The site on this target, a Gp84-like domain-containing protein from Caudoviricetes, poses a mixed chemical problem. Its strands offer small hydrophobic side chains and exposed backbone groups, a neighboring helix presents a histidine, and a lysine and an arginine add positive charge. A binder has to cover the greasy parts while finding partners for the polar ones.

The binder is an antibody Fv with heavy (HC) and light (LC) chains, numbered sequentially along each chain. None of these antibodies has been made or assayed, so every structure and binding effect is a prediction.

Target sequence: MFTMTVTQIGTGKTGVVSASARQVVLDHLEASTKRNGFEVTWREPGVEGDVLRDGQIVATWEVTLS

Starting design: VH: QVQLQESGPGLVKPSETLSLTCTVSGGSVSSSDYAWGWIRQPPGKGLEWIGSILDNEIIDYNPSLKSRVTISVDTSKNQFSLKMNSMTAADTAVYYCARGAFLEEESWFPSNNPYFDYWGQGTLVTVSS VL: QSALTQPPSVSGAPGQRVAISCTGSSANGRGINDVHWYQQLPRTAPKLLIYGNDKRPSGVPDRFSGSQSGTSASLVITGLQPEDEADYFCQSTFQGSPLRVFGTGTKVTVL

The two are predicted to dock like this:
């Protein structure tokens, strides 16, 4: 299982989703952020990065294998 | 208004598989805006989340039940289902289906920390020989 | 392991104020996310009462209010009415976990 964790800057609150394939959680992150006007960037492709609003980092994301 | 209705057998023999279906009306089970969940309540006891599914591919299970639970979606019938293997007397409970919604105000990732805003009426499942 | 602990019962006379605590504990010391509250009248399904710590869905009276601080949350009922006699459950997730956890439940008795 691949687990996507999105962590809000400042509060530490999280969203967590899991799927059998890495691309499924990545596609969900992209669809959700685009629908809400956010941008996703990578520090490491498919593994971790940031969520931005108006050029400011508002969350971090990470994919782990469990 | 969204309505959820559980259906399935009320009696299951020990070691057999429980199969329940939730029919959704007034909304779409394929919407990526909602998580579709199963929650149970043993008689006189509290609520236990079993698992939730989003788009038939994003599935989260209670770790204590994960080895024997499968949740799936049938978009053509607008239903989602629960299968639970190896039933025992400890699995006797009222089983609820519910819709999980997400906070719009946090608008950065709406699929985190859902709240269950619509519930089915529940169905009692008794595990007895 | 991870639990949301509530008092087993609270009671009050009609018109009084009662408060229900919901306290998170985790083996790893993880915090909790936003807290939601459900009311369960006898022999009925749970009903959403408060979501996102302090938000009321349409149709929930303003005598119900919620708050969160750290790993604890509180549901307050003011102006207690006989129809408020029910079981109340908090619900959240622990940070970094997909596990939805319901609190242990609180029976509210109206005297």

The mutant combining HC W108I, HC P110Y and LC N33Q leaves predicted binding unchanged. In CDR-H3, the smaller I108 keeps target F38 and reaches V51 but gives up V6, Q8 and A59. Y110 lies against target V17 and hydrogen-bonds to H28, where proline only grazed S32. LC Q33 preserves the hydrogen bond to the target T14 backbone. Gains and losses may cancel, and the starting design stays.

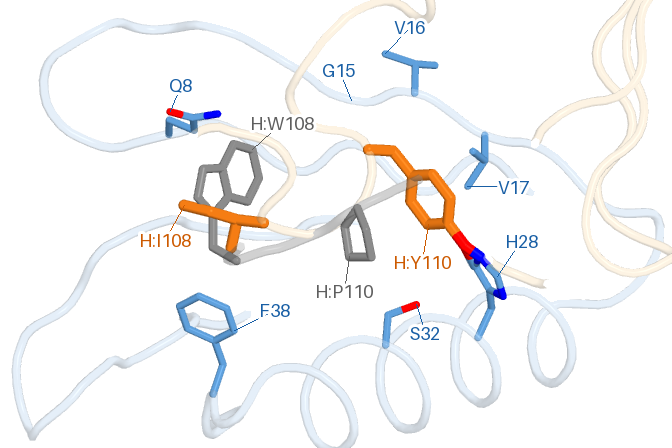
HC W108I and P110Y near target V17, H28 and F38, with old side chains gray, new ones orange and target residues blue. These views use one predicted model apiece and draw its polar contacts as dashes; only those that persist from model to model count as bonds in the text.

With HC I58H, predicted binding is reduced. The CDR-H2 isoleucine rests against target V17 and H28, between strand and helix, and a polar imidazole probably suits that spot less well. The mutant has no reliable pose to confirm this and is dropped.

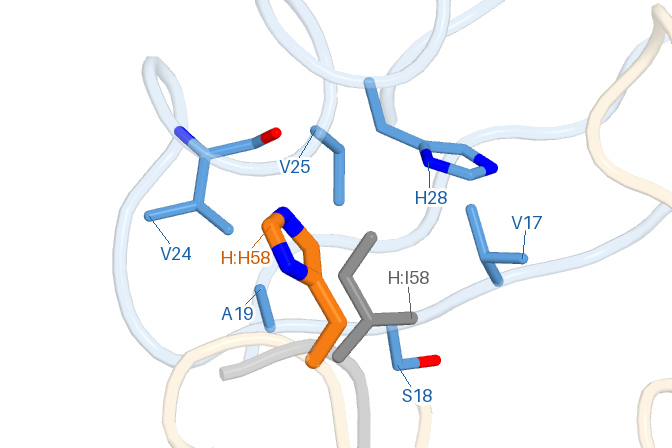
HC I58H, overlaid on the earlier pose, near target V17, V24 and H28.

HC D33F leaves predicted binding unchanged. Neither side chain holds a steady target contact from this CDR-H1 position, although HC F109 gains one with target Q8. The substitution is not kept.

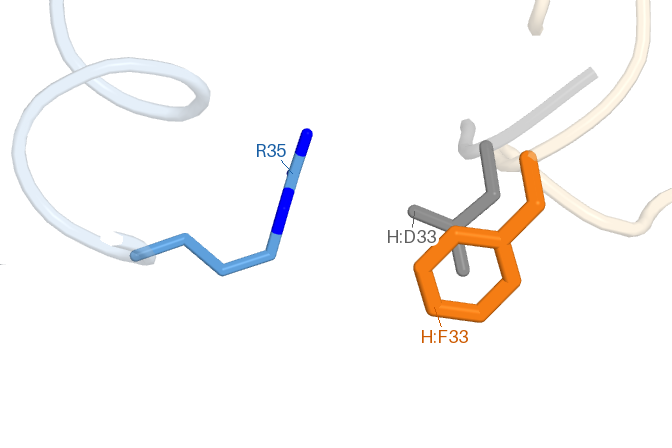
HC D33F beside target R35.

Predicted binding is also unchanged by HC W108Y. Tyrosine retains the tryptophan's contacts with target V6, F38 and A59, adds V51 and hydrogen-bonds to Q8. Neighboring CDR-H3 residues gain contacts too, but HC I59 and D60 lose their hydrogen bonds to target S18, possibly offsetting the gains. Tryptophan stays.

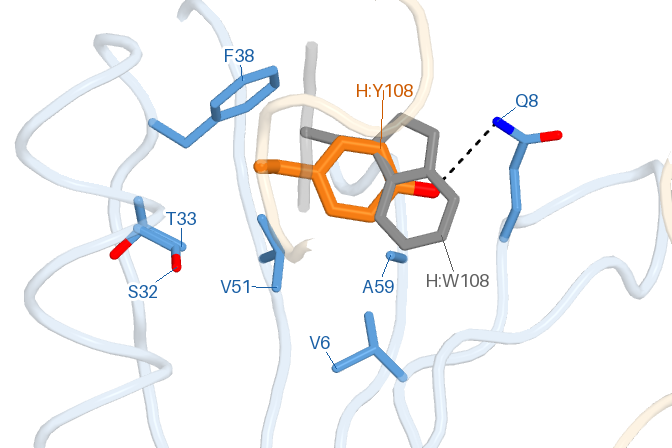
HC W108Y among target V6, Q8, F38, V51 and A59.

LC D34L reduces predicted binding. The CDR-L1 aspartate forms a salt bridge with target K13, which leucine cannot supply. No dependable pose emerges, and the mutant is set aside.

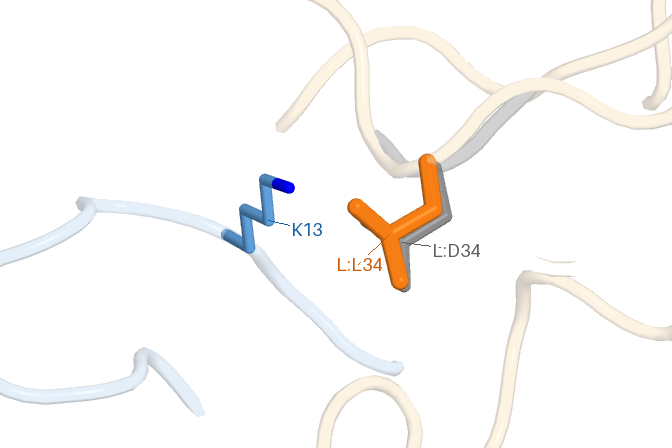
LC D34L, overlaid on the earlier pose, beside target K13.

Reversing the charge with LC D34R reduces predicted binding as well. The pose is again uncertain, but arginine would replace the salt bridge with a positive charge facing target K13. Aspartate is retained.

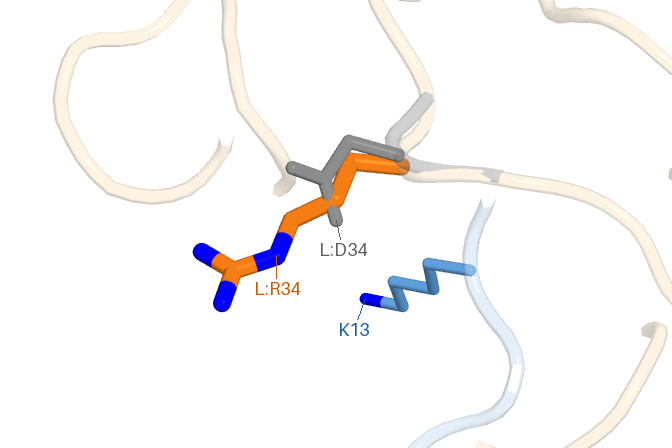
LC D34R, overlaid on the earlier pose, beside target K13.

For LC N53G, predicted binding is unchanged. The CDR-L2 asparagine only brushes target K13 and glycine makes no lasting contact, so there seems little to lose. The substitution is not adopted.

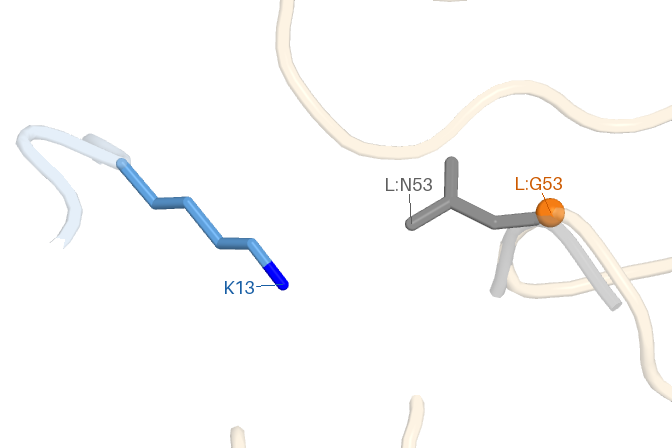
LC N53G near target K13.

HC D60I leaves predicted binding unchanged. The CDR-H2 aspartate touches target V17 and hydrogen-bonds to the side chain and backbone of S18, whereas isoleucine holds no steady contact. HC I59 also loses its backbone bond to S18, while HC I58 gains target V24. The S18 bonds therefore look dispensable, but the starting design remains the best so far.

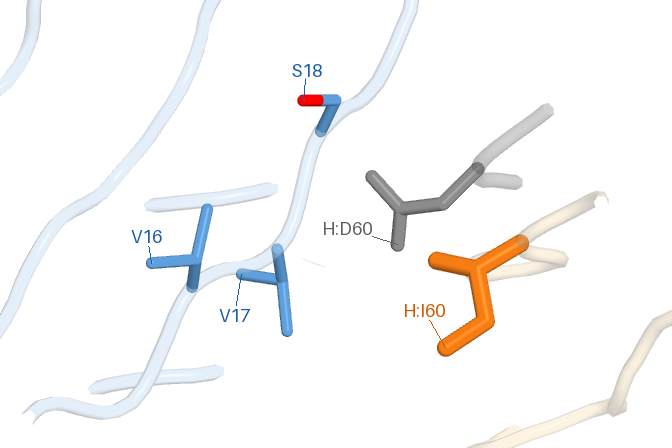
HC D60I near target V16, V17 and S18.

With HC S111E, predicted binding is again unchanged. The CDR-H3 serine skims target V17, and glutamate skims K13, T14 and G15 instead. The new charge forms no salt bridge with the lysine and is not kept.

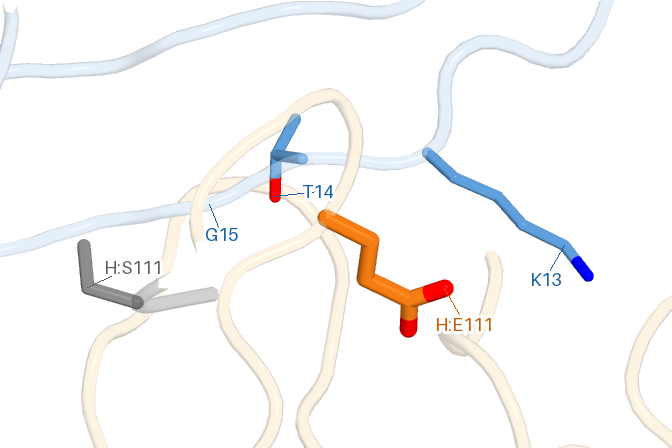
HC S111E near target K13, T14 and G15, with the old binder overlaid on the new pose.

HC S32R improves predicted binding. The CDR-H1 serine hydrogen-bonds to target R35, while the longer arginine lies against H28 on the helix, and HC I58 gains target V24. Better coverage of the helix may outweigh the lost bond. This becomes the best design so far.

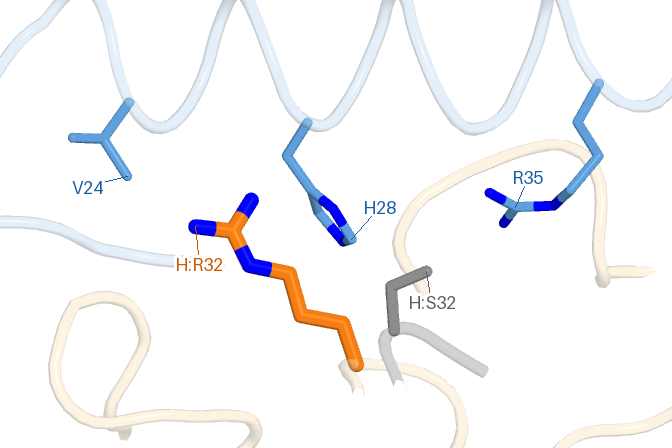
HC S32R with target V24, H28 and R35.

On that background, HC N112H leaves predicted binding unchanged. The CDR-H3 asparagine now sits against target V16, whereas histidine only grazes T14 and G15. HC W108 picks up target V6, perhaps compensating. The mutant is not carried forward.

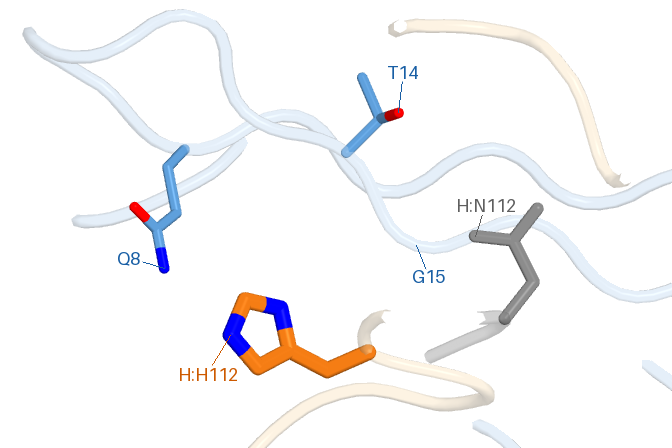
HC N112H near target Q8, T14 and G15, with the old binder overlaid on the new pose.

Predicted binding is reduced by LC D34N. Asparagine is nearly the same shape as aspartate and still hydrogen-bonds to target K13, but the salt bridge is gone. Elsewhere, HC D60 gains target V17 and HC I58 loses V24. Alongside the leucine and arginine mutants, this suggests that the negative charge itself matters, and D34 stays.

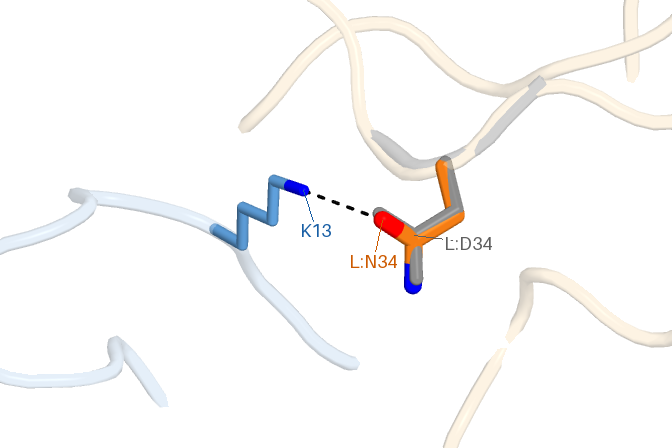
LC D34N beside target K13.

Together, HC L54F, HC N112S and LC Q95E reduce predicted binding. F54 in CDR-H2 meets target H28 more fully than leucine does, and S112 keeps V16. In CDR-L3, however, glutamine's close fit against target G12 and K13 gives way to glancing glutamate contacts from T11 to T14. That loosening could explain the result, but no substitution is isolated and none is kept.

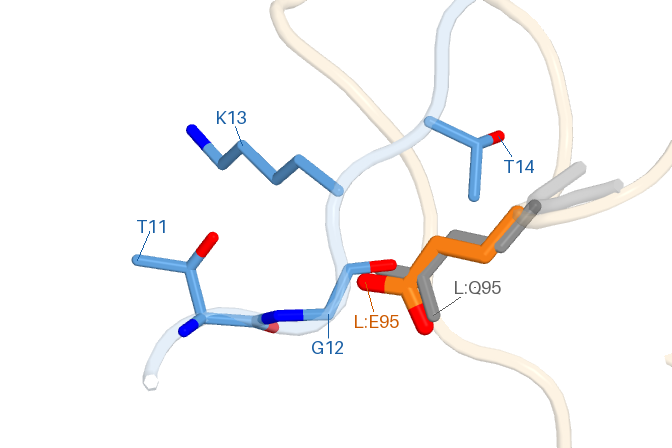
LC Q95E near target T11, G12, K13 and T14.

The combination of HC L54G, HC N112H and LC S97N reduces predicted binding. Beforehand, HC L54 lightly touches target H28, HC N112 rests against V16 and LC S97 brushes V16. The mutant cannot be placed reliably. Since N112H alone is neutral, suspicion falls on the other substitutions or the combination, and the set is discarded.

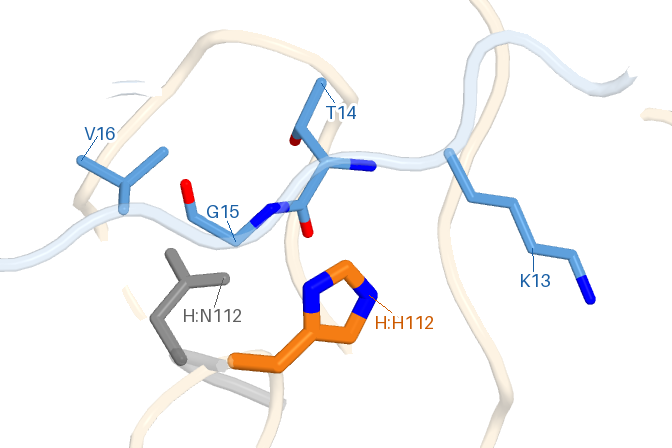
HC N112H near target K13, T14, G15 and V16.

With HC E57Q, LC N33H and LC N53S, predicted binding is reduced. HC Q57 keeps target V24, and LC S53 loses only a faint contact with K13. LC H33 still bonds to the target T14 backbone, but lacks asparagine's contact with K13 and its bond to the T14 side chain. That poorer fit is a plausible but unproven cause. The S32R mutant remains the best design so far.

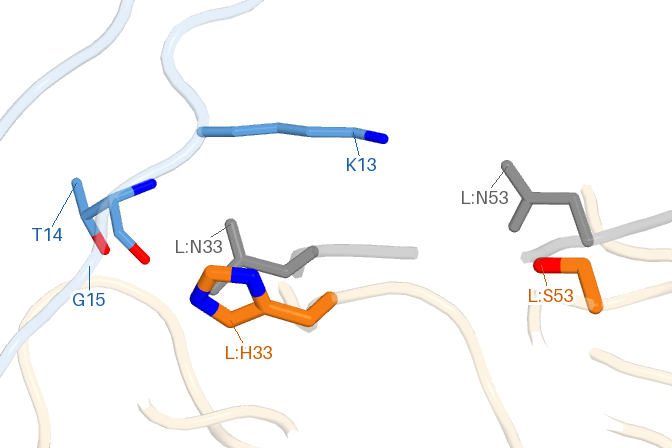
LC N33H and N53S near target K13, T14 and G15.

With HC D60H, HC S111Y and HC N112H, predicted binding is improved. H60 settles against target V17 and hydrogen-bonds to the S18 backbone, where aspartate has only slight contacts in this background. Y111 spans target V16, V17 and H28, where serine merely grazed G15, so its ring plausibly fills space between strand and helix. H112 trades target V16 for light contact with T14 and G15. N112H alone is neutral, but the shares of the gain cannot be separated. All three are carried forward.

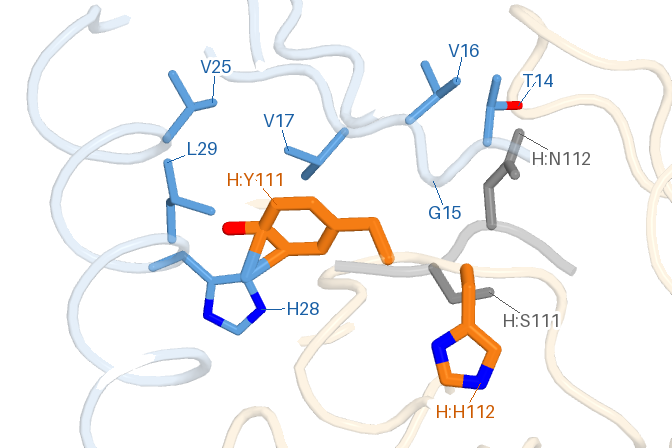
HC S111Y and N112H near target G15, V16, V17 and H28.

LC S97G greatly reduces predicted binding. Serine and glycine both just touch target V16, so the local contacts do not explain the drop. HC Y111 does lose target H28, and a more flexible CDR-L3 might support CDR-H3 less well. Serine stays.

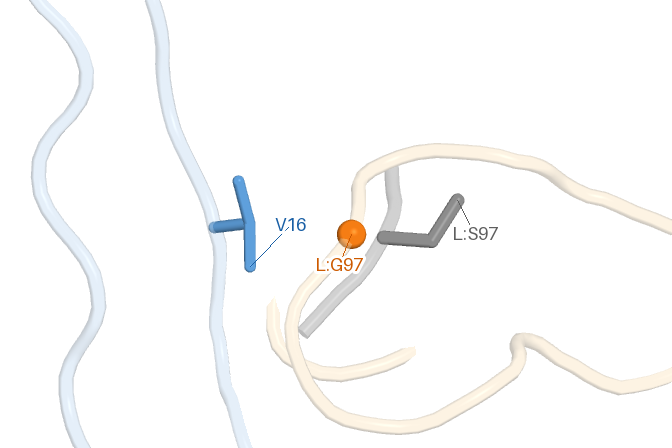
LC S97G beside target V16.

HC N113F improves predicted binding. Neither residue contacts the target steadily, so the effect is probably indirect, perhaps through the shape of CDR-H3. HC W108 leaves target F38 and gains K13, LC N33 gains contact with target T14, and HC R32 leaves target H28. The substitution is kept.

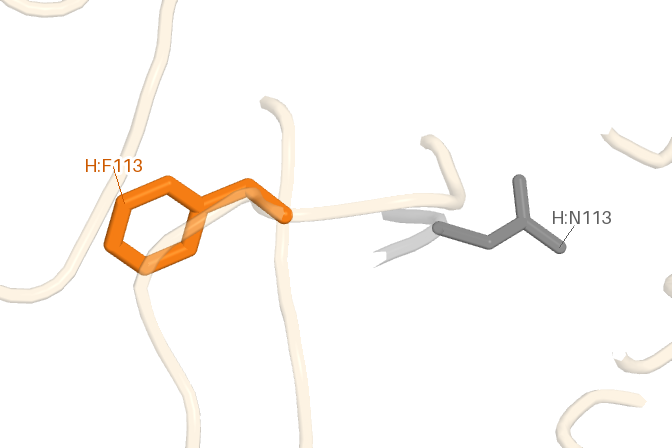
HC N113F, with the old binder overlaid on the new pose and no target residue close enough to draw.

The best design overall carries HC S32R, D60H, S111Y, N112H and N113F, with the original LC. Its predicted binding is greatly improved over the start, and its interface is modelled with confidence.

Final design: VH: QVQLQESGPGLVKPSETLSLTCTVSGGSVSSRDYAWGWIRQPPGKGLEWIGSILDNEIIHYNPSLKSRVTISVDTSKNQFSLKMNSMTAADTAVYYCARGAFLEEESWFPYHFPYFDYWGQGTLVTVSS VL: QSALTQPPSVSGAPGQRVAISCTGSSANGRGINDVHWYQQLPRTAPKLLIYGNDKRPSGVPDRFSGSQSGTSASLVITGLQPEDEADYFCQSTFQGSPLRVFGTGTKVTVL

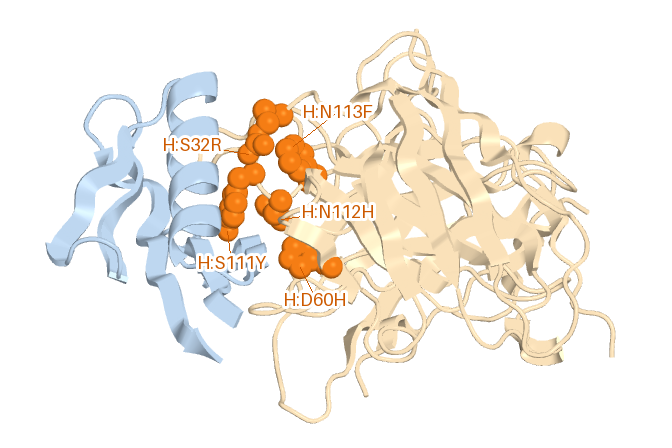
The final complex, with the target pale blue, the binder pale orange and side chains that differ from the start as orange spheres.

The predictions favor a binder that answers target K13 with a negative charge at LC 34; neutral and positive replacements all fare worse. Around it, LC N33 and the backbone of LC G96 hydrogen-bond to target T14, LC Q95 lies against K13, and LC P98 covers V16. Between strand and helix, the favored side chains are hydrophobic or aromatic: HC I58 against target V17, V24 and H28, and HC Y111 against V6, V17 and H28. HC H60 adds contact with V17 and the S18 backbone, though it arrives together with Y111 and its own worth is unknown. HC W108 covers target V6 and Q8, and tyrosine does about as well in the starting design.

The predictions also favor HC F113 and HC R32, for less clear reasons. In the final model R32 sits near the like charge of target R35, which forms a salt bridge with HC D33. Avoid removing the charge at LC 34, placing histidine at HC 58 or putting glycine at LC 97, where even a lightly contacting residue appears important to predicted binding.